Student: The target is an acyl-CoA dehydrogenase from Ruegeria arenilitoris: MAIDIARVSIASGCCGLMQAALDTALSYSKNRKMFGGKNLDLDGIQWMLGEVATDLEASKLLYRKAAESLGTPEGPLMAAHAKRFVPDAAVKAANTCTQVLGGMGLLQPYGLDRLSRLAQMLRIVDGTTEISRVVIGRALQKRAVTLPDLPVPKGFGETG

The starting minibinder has 64 residues: MDEALDDLEFLFNYMLKPNKDKKKAVKKVYKIIKKAIKRYLGDDDDDDDDIDVEEFKKLIIKFR

The predicted pose of the binder on its target:
Amino acid sequence: MAIDIARVSIASGCCGLMQAALDTALSYSKNRKMFGGKNLDLDGIQWMLGEVATDLEASKLLYRKAAESLGTPEGPLMAAHAKRFVPDAAVKAANTCTQVLGGMGLLQPYGLDRLSRLAQMLRIVDGTTEISRVVIGRALQKRAVTLPDLPVPKGFGETG
Amino acid sequence: MDEALDDLEFLFNYMLKPNKDKKKAVKKVYKIIKKAIKRYLGDDDDDDDDIDVEEFKKLIIKFR
Repeated sequence: MAIDIARVSIASGCCGLMQAALDTALSYSKNRKMFGGKNLDLDGIQWMLGEVATDLEASKLLYRKAAESLGTPEGPLMAAHAKRFVPDAAVKAANTCTQVLGGMGLLQPYGLDRLSRLAQMLRIVDGTTEISRVVIGRALQKRAVTLPDLPVPKGFGETG
Repeated sequence: MDEALDDLEFLFNYMLKPNKDKKKAVKKVYKIIKKAIKRYLGDDDDDDDDIDVEEFKKLIIKFR
């Protein structure tokens, strides 16, 4: 119970981190001018930040579902899903936002270097990604036992 | 260690602004994560582990 609460809390903090990184990149991009327009008007920048925005929404839904599951039989599994996914998404978000700012993203006034370091730490504490994968894998093994066998097409997967 | 805790504080100061009406809940999550970092680094502080799970569920899902 206590470790699952900590894992959900870490995922929540990672979502805050992703929001901070995204807001920083948006604030920078909306005013930075390139030849003929603002940086945020560029399709490539919009696609990069759009991926961060989508990952953030997915991460919020996952950690909130894990929080709702605390104290139920599904609680440990849902906390493992959140801990496996959300810190990785936060690391990716910090890296993407740093790339949008280029060299400026490493400067102290923007704080993206601090967010990137923190995201890496949050991936490690209270269960590495590897530990979360073990929990999930065991749940999948249990589910697989309950599924019917599928017919295997002739010749498919039979060599070796 | 001090750098990770400083970075955590930096993040949580940012998180407080959009969650001013949930300041107590944000601080509770901050303490939980801080304790997790200290536990990983081998430096456990005083125990603050009386958590009302149902209250915690309701608060954390409302963060912006």

Where does it sit?

Tutor: Its three helices cover a mostly helical surface. Helix 1 meets target L17, D23, R114 and L118; helix 2, target S9 and M121; helix 3 and the tail, target I5, Y63 and L70. All structures and outcomes here are computed, not measured.

Student: True or false: the A4I, R64N candidate is predicted to bind less tightly than the start.

Tutor: False; it is predicted to bind more tightly, and becomes the parent sequence. I4 extends alanine's contact with target M121 to R117 and L118. Binder R64 only grazes target K60, whereas N64 hydrogen-bonds to target Y63 and the S12 and G16 backbone. Either mutation could be responsible.

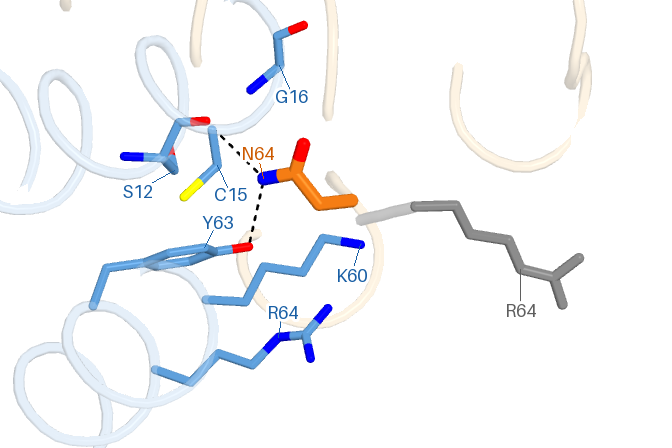
R64N (old side chain gray, new orange) beside target S12, G16 and Y63 (blue). Only one of the repeated predictions is pictured each time, with dashes for its possible hydrogen bonds; some don't hold up in repeat predictions, and the text doesn't count them.

Student: Is predicted binding preserved, improved or reduced following Y14F and F56R?

Tutor: Greatly reduced. F14 lacks tyrosine's hydrogen bond to target D23. F56 nestles against target I5, V8 and L70, while R56 keeps only I5, and neighboring helix 3 contacts loosen. A charge probably suits that greasy patch poorly.

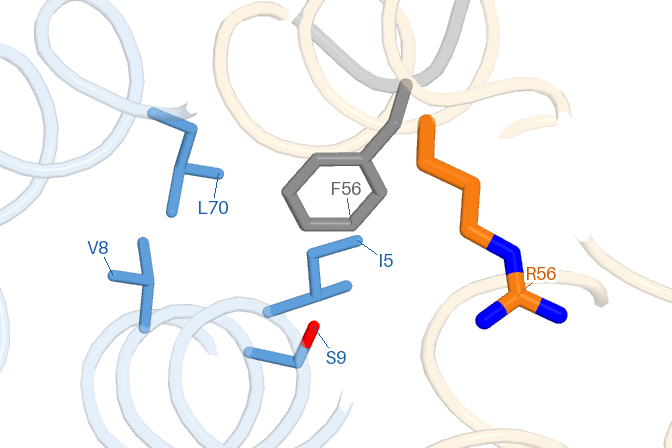
F56R with target I5, V8 and L70.

Student: How does predicted binding shift, if at all, with L41F and F63I?

Tutor: Upward, and both enter the parent sequence. F41 rests against target M121, which leucine only brushes. I63 gives up phenylalanine's packing against target S12 and G13, so the new ring in helix 2 is the likelier, though untested, explanation.

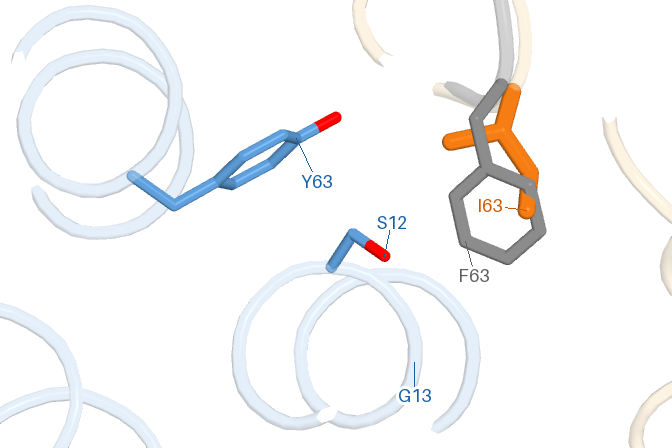
F63I with target S12, G13 and Y63.

Student: True or false: Y14F, A36V and Y40L weaken predicted binding.

Tutor: True. V36 gains contact with target V125, but L40 loses tyrosine's reach to target I124, and F14 again cannot hydrogen-bond to target D23. Binder R39's salt bridge to target D126 also goes. The blame can't be divided.

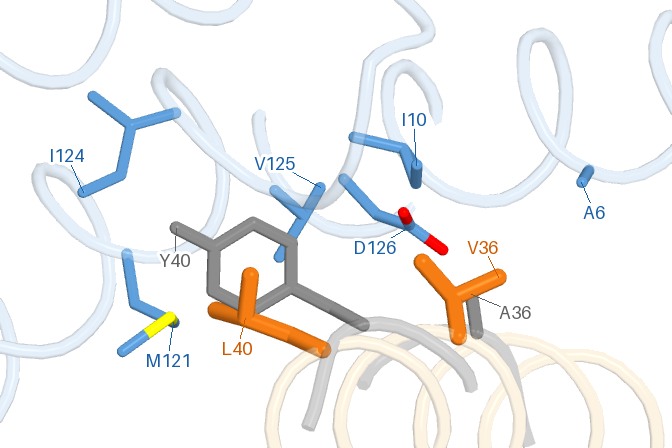
Y40L and A36V with target M121, I124 and V125.

Student: Is predicted binding preserved, improved or reduced by V29I, F41H and I60L?

Tutor: Reduced. I29 still touches target S9, and H41 target M121, though a more polar ring may suit methionine less. In helix 3, L60 trades side-chain contact with target S12 and Y63 for V8, S9 and A67, while binder F56 loses target V8.

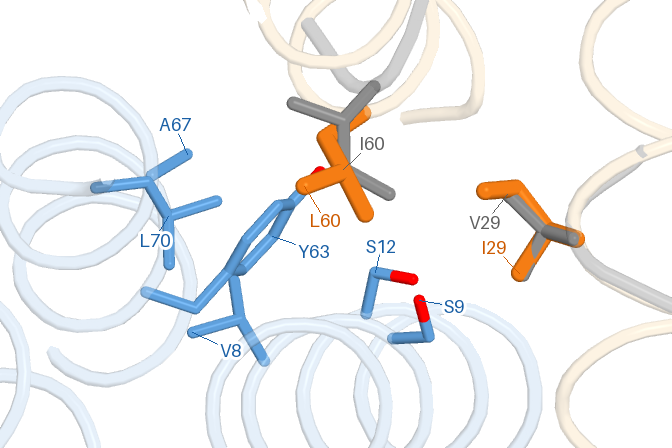
I60L and V29I with target V8, S9, S12 and Y63.

Student: How does predicted binding shift with I37T and I51V?

Tutor: Downward. Loop residue V51 keeps isoleucine's contact with target I5. I37 skims target L122 and V125, T37 only V125, and binder Y40 loses target M121. Perhaps polar threonine supports helix 2's packing less well.

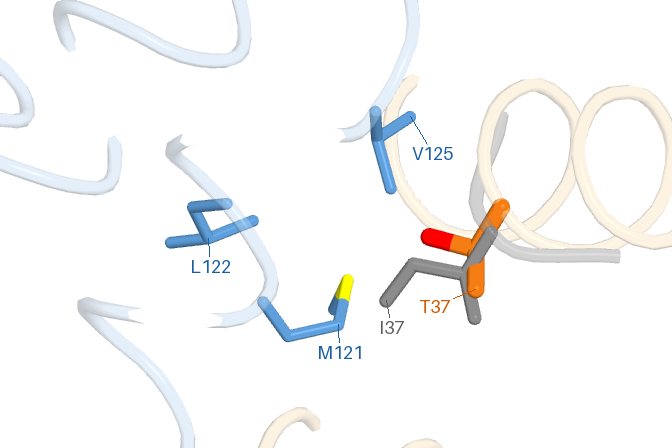
I37T with target M121, L122 and V125.

Student: True or false: D7E with V29S lowers predicted affinity.

Tutor: True. E7 retains aspartate's salt bridges to target R114 and R117, while S29 nearly loses valine's contact with target S9. That suggests position 29 needs nonpolar bulk, although the longer acid could also cost something.

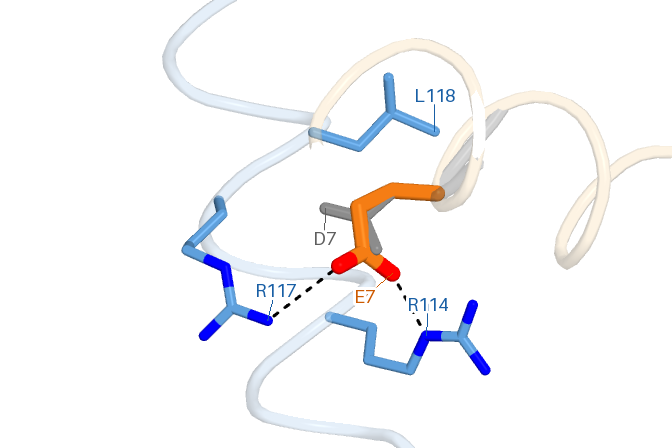
D7E with target R114, R117 and L118.

Student: Is predicted binding preserved, improved or reduced following E3V and R39K?

Tutor: Preserved, so the parent sequence stays. V3 leans on target R117, which glutamate hardly reaches, and K39 drops arginine's salt bridge to target D126. Either both matter little or they cancel.

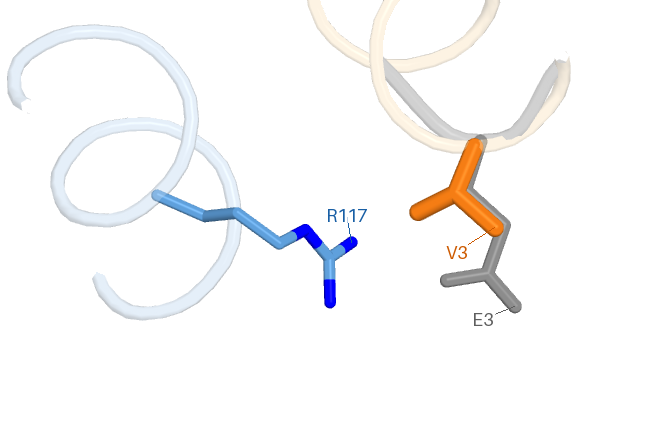
E3V with target R117.

Student: Does predicted binding shift with Y14K and K23P?

Tutor: Not appreciably, and neither is kept. Binder position 23 stays clear of the target. K14 merely brushes target A20 and T24, losing the hydrogen bond to D23, while the tail gains hydrogen bonds. So that lost bond alone may not explain the Y14F candidates.

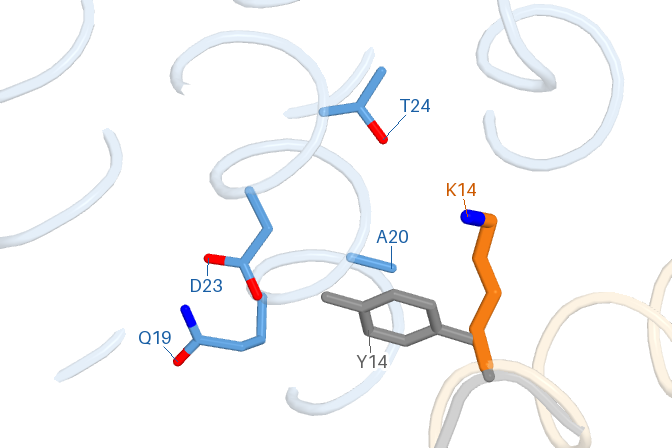
Y14K with target A20, D23 and T24.

Student: True or false: P18R, A36E and I60V give weaker predicted binding.

Tutor: False; it is stronger, and this becomes the parent sequence. Proline makes no lasting contact, but R18 lies against target Q19 and forms a salt bridge with D23. V60 swaps packing against target S12 and Y63 for V8, and neighboring I61 gains contacts. E36 reaches further than alanine, meeting target A6 and D126, despite the like charge, while binder R39 loses its salt bridge. No single mutation can claim the gain.

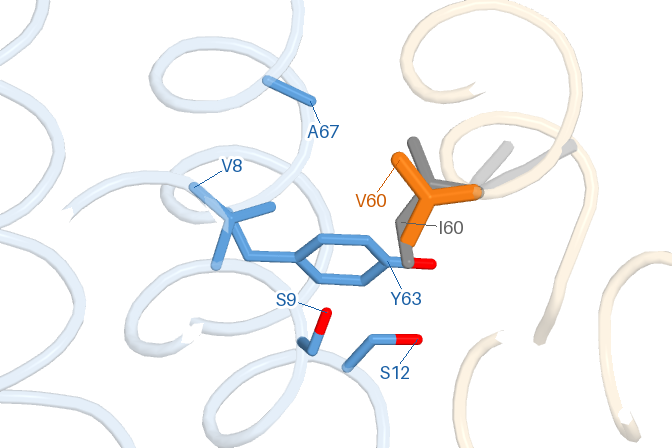
I60V with target V8, S12 and Y63.

Student: Is predicted binding preserved, improved or reduced by K20P and I51V?

Tutor: Preserved; neither is adopted. Binder loop position 20 stays off the target, and V51 still meets target I5. That tolerance points toward I37T as the earlier liability.

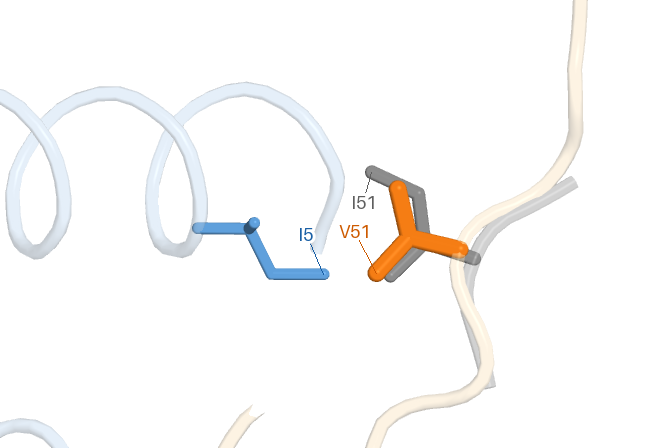
I51V with target I5.

Student: How does predicted binding shift with E3Q and D6S?

Tutor: It holds level, leaving the parent sequence unchanged. Q3 settles against target R117, and S6 adds a side-chain hydrogen bond to target R114 alongside the existing backbone one. Polar contacts here may gain little over those with water.

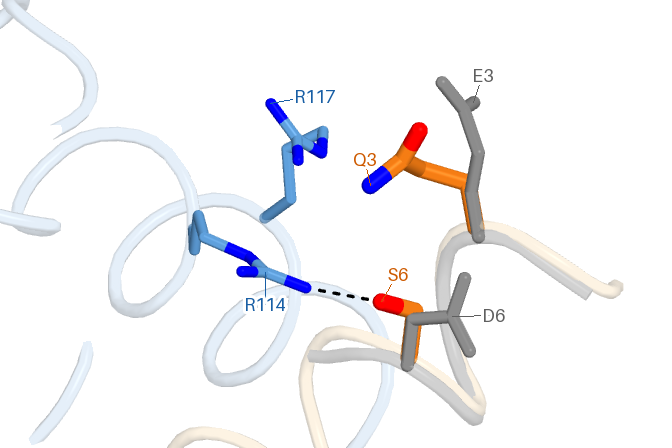
D6S and E3Q with target R114 and R117.

Student: True or false: D2E and D48E loosen predicted binding.

Tutor: False; it is roughly equal, and neither is retained. Both keep their charge. Binder position 2 remains out of contact, and loop residue E48 just grazes target A2.

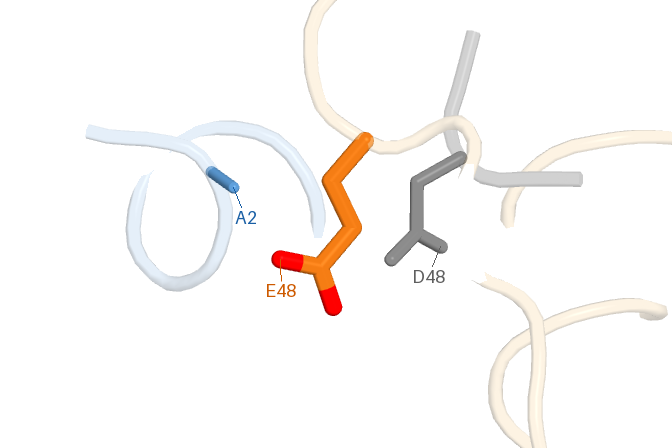
D48E with target A2.

Student: Is predicted binding preserved, improved or reduced following L11M and K57M?

Tutor: Reduced. M11 keeps leucine's contacts with target L17, L115 and L118 and adds G13. M57 still touches target A67 and E68, but lacks lysine's amine for hydrogen-bonding to the target E68 and L70 backbone. That is a plausible cause, though methionine's flexibility at 11 may contribute.

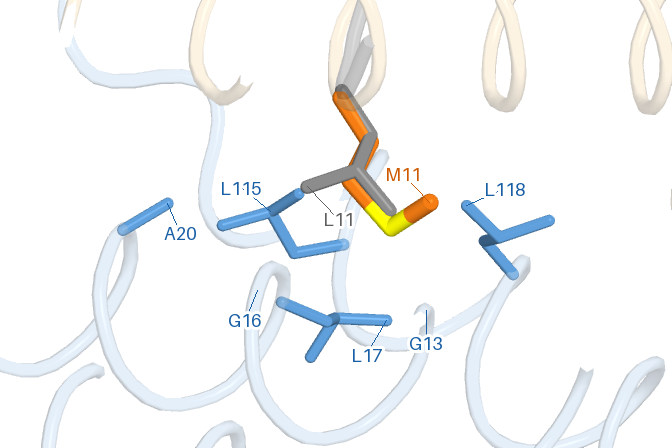
L11M with target G13, L17, L115 and L118.

Student: How does predicted binding shift with Y30K, D48E and I51V?

Tutor: It doesn't, so the parent sequence stands. Binder positions 30 and 48 make no lasting target contact before or after, and valine again covers target I5.

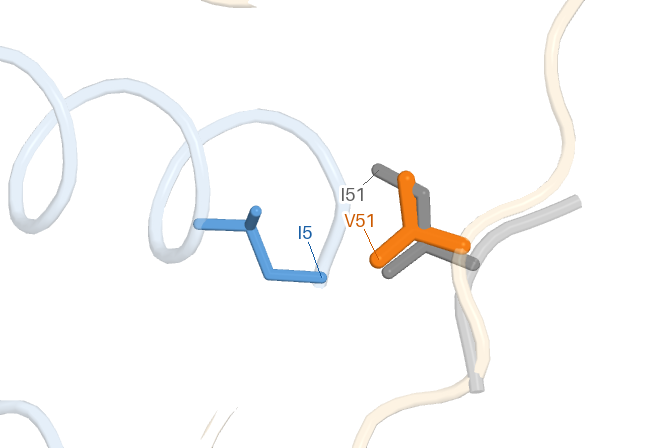
I51V with target I5.

Student: True or false: L11Y, E36K and V53T reduce predicted affinity.

Tutor: True, and sharply, even though K36 replaces a like-charge pairing with a salt bridge to target D126. Y11 loses target L118, and binder F10 loses target G111 and L115, suggesting tyrosine crowds this leucine-lined spot. In helix 3, T53 keeps target L70 but loses M1.

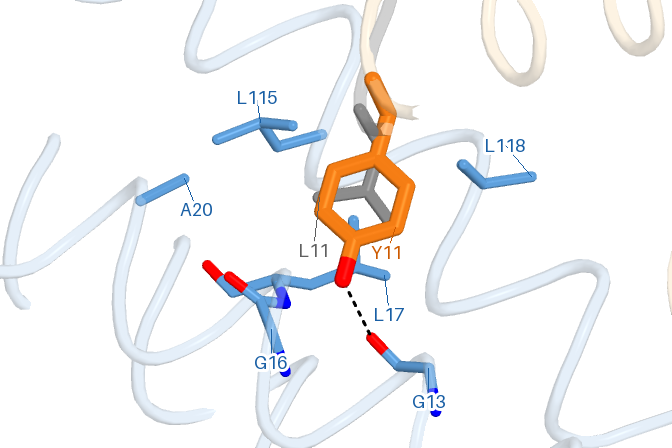
L11Y with target L17, L115 and L118.

Student: Which design comes out best?

Tutor: The one carrying A4I, P18R, A36E, L41F, I60V, F63I and R64N, predicted to bind far better than the start, with a confidently modelled interface: MDEILDDLEFLFNYMLKRNKDKKKAVKKVYKIIKKEIKRYFGDDDDDDDDIDVEEFKKLVIKIN

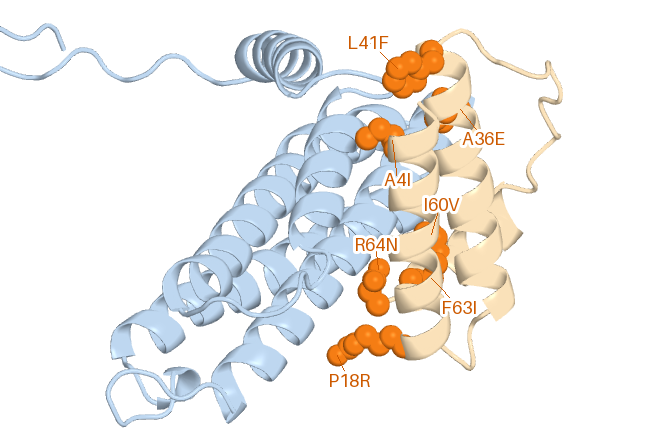
The final complex, target pale blue and binder pale orange, with changed side chains as orange spheres.

Student: What does this target want from a binder?

Tutor: The predictions favor a hydrophobic core, though the mutations came in groups, so individual preferences are inferences. That means binder L11 among target L17, L115 and L118; I4, Y40 and F41 around target M121; V29 against target S9; F56 over target I5, V8 and L70; and a compact valine at 60.

Around it, they favor polar side chains with suitable partners: D7 for target R114 and R117, R18 for target D23, and K57 and N64 for exposed target backbone.

They disfavor charge at binder position 56, a bulky ring at 11, small polar residues at 29 or 37, and losing the amine at 57. An extra salt bridge is unlikely to make up for disturbed packing.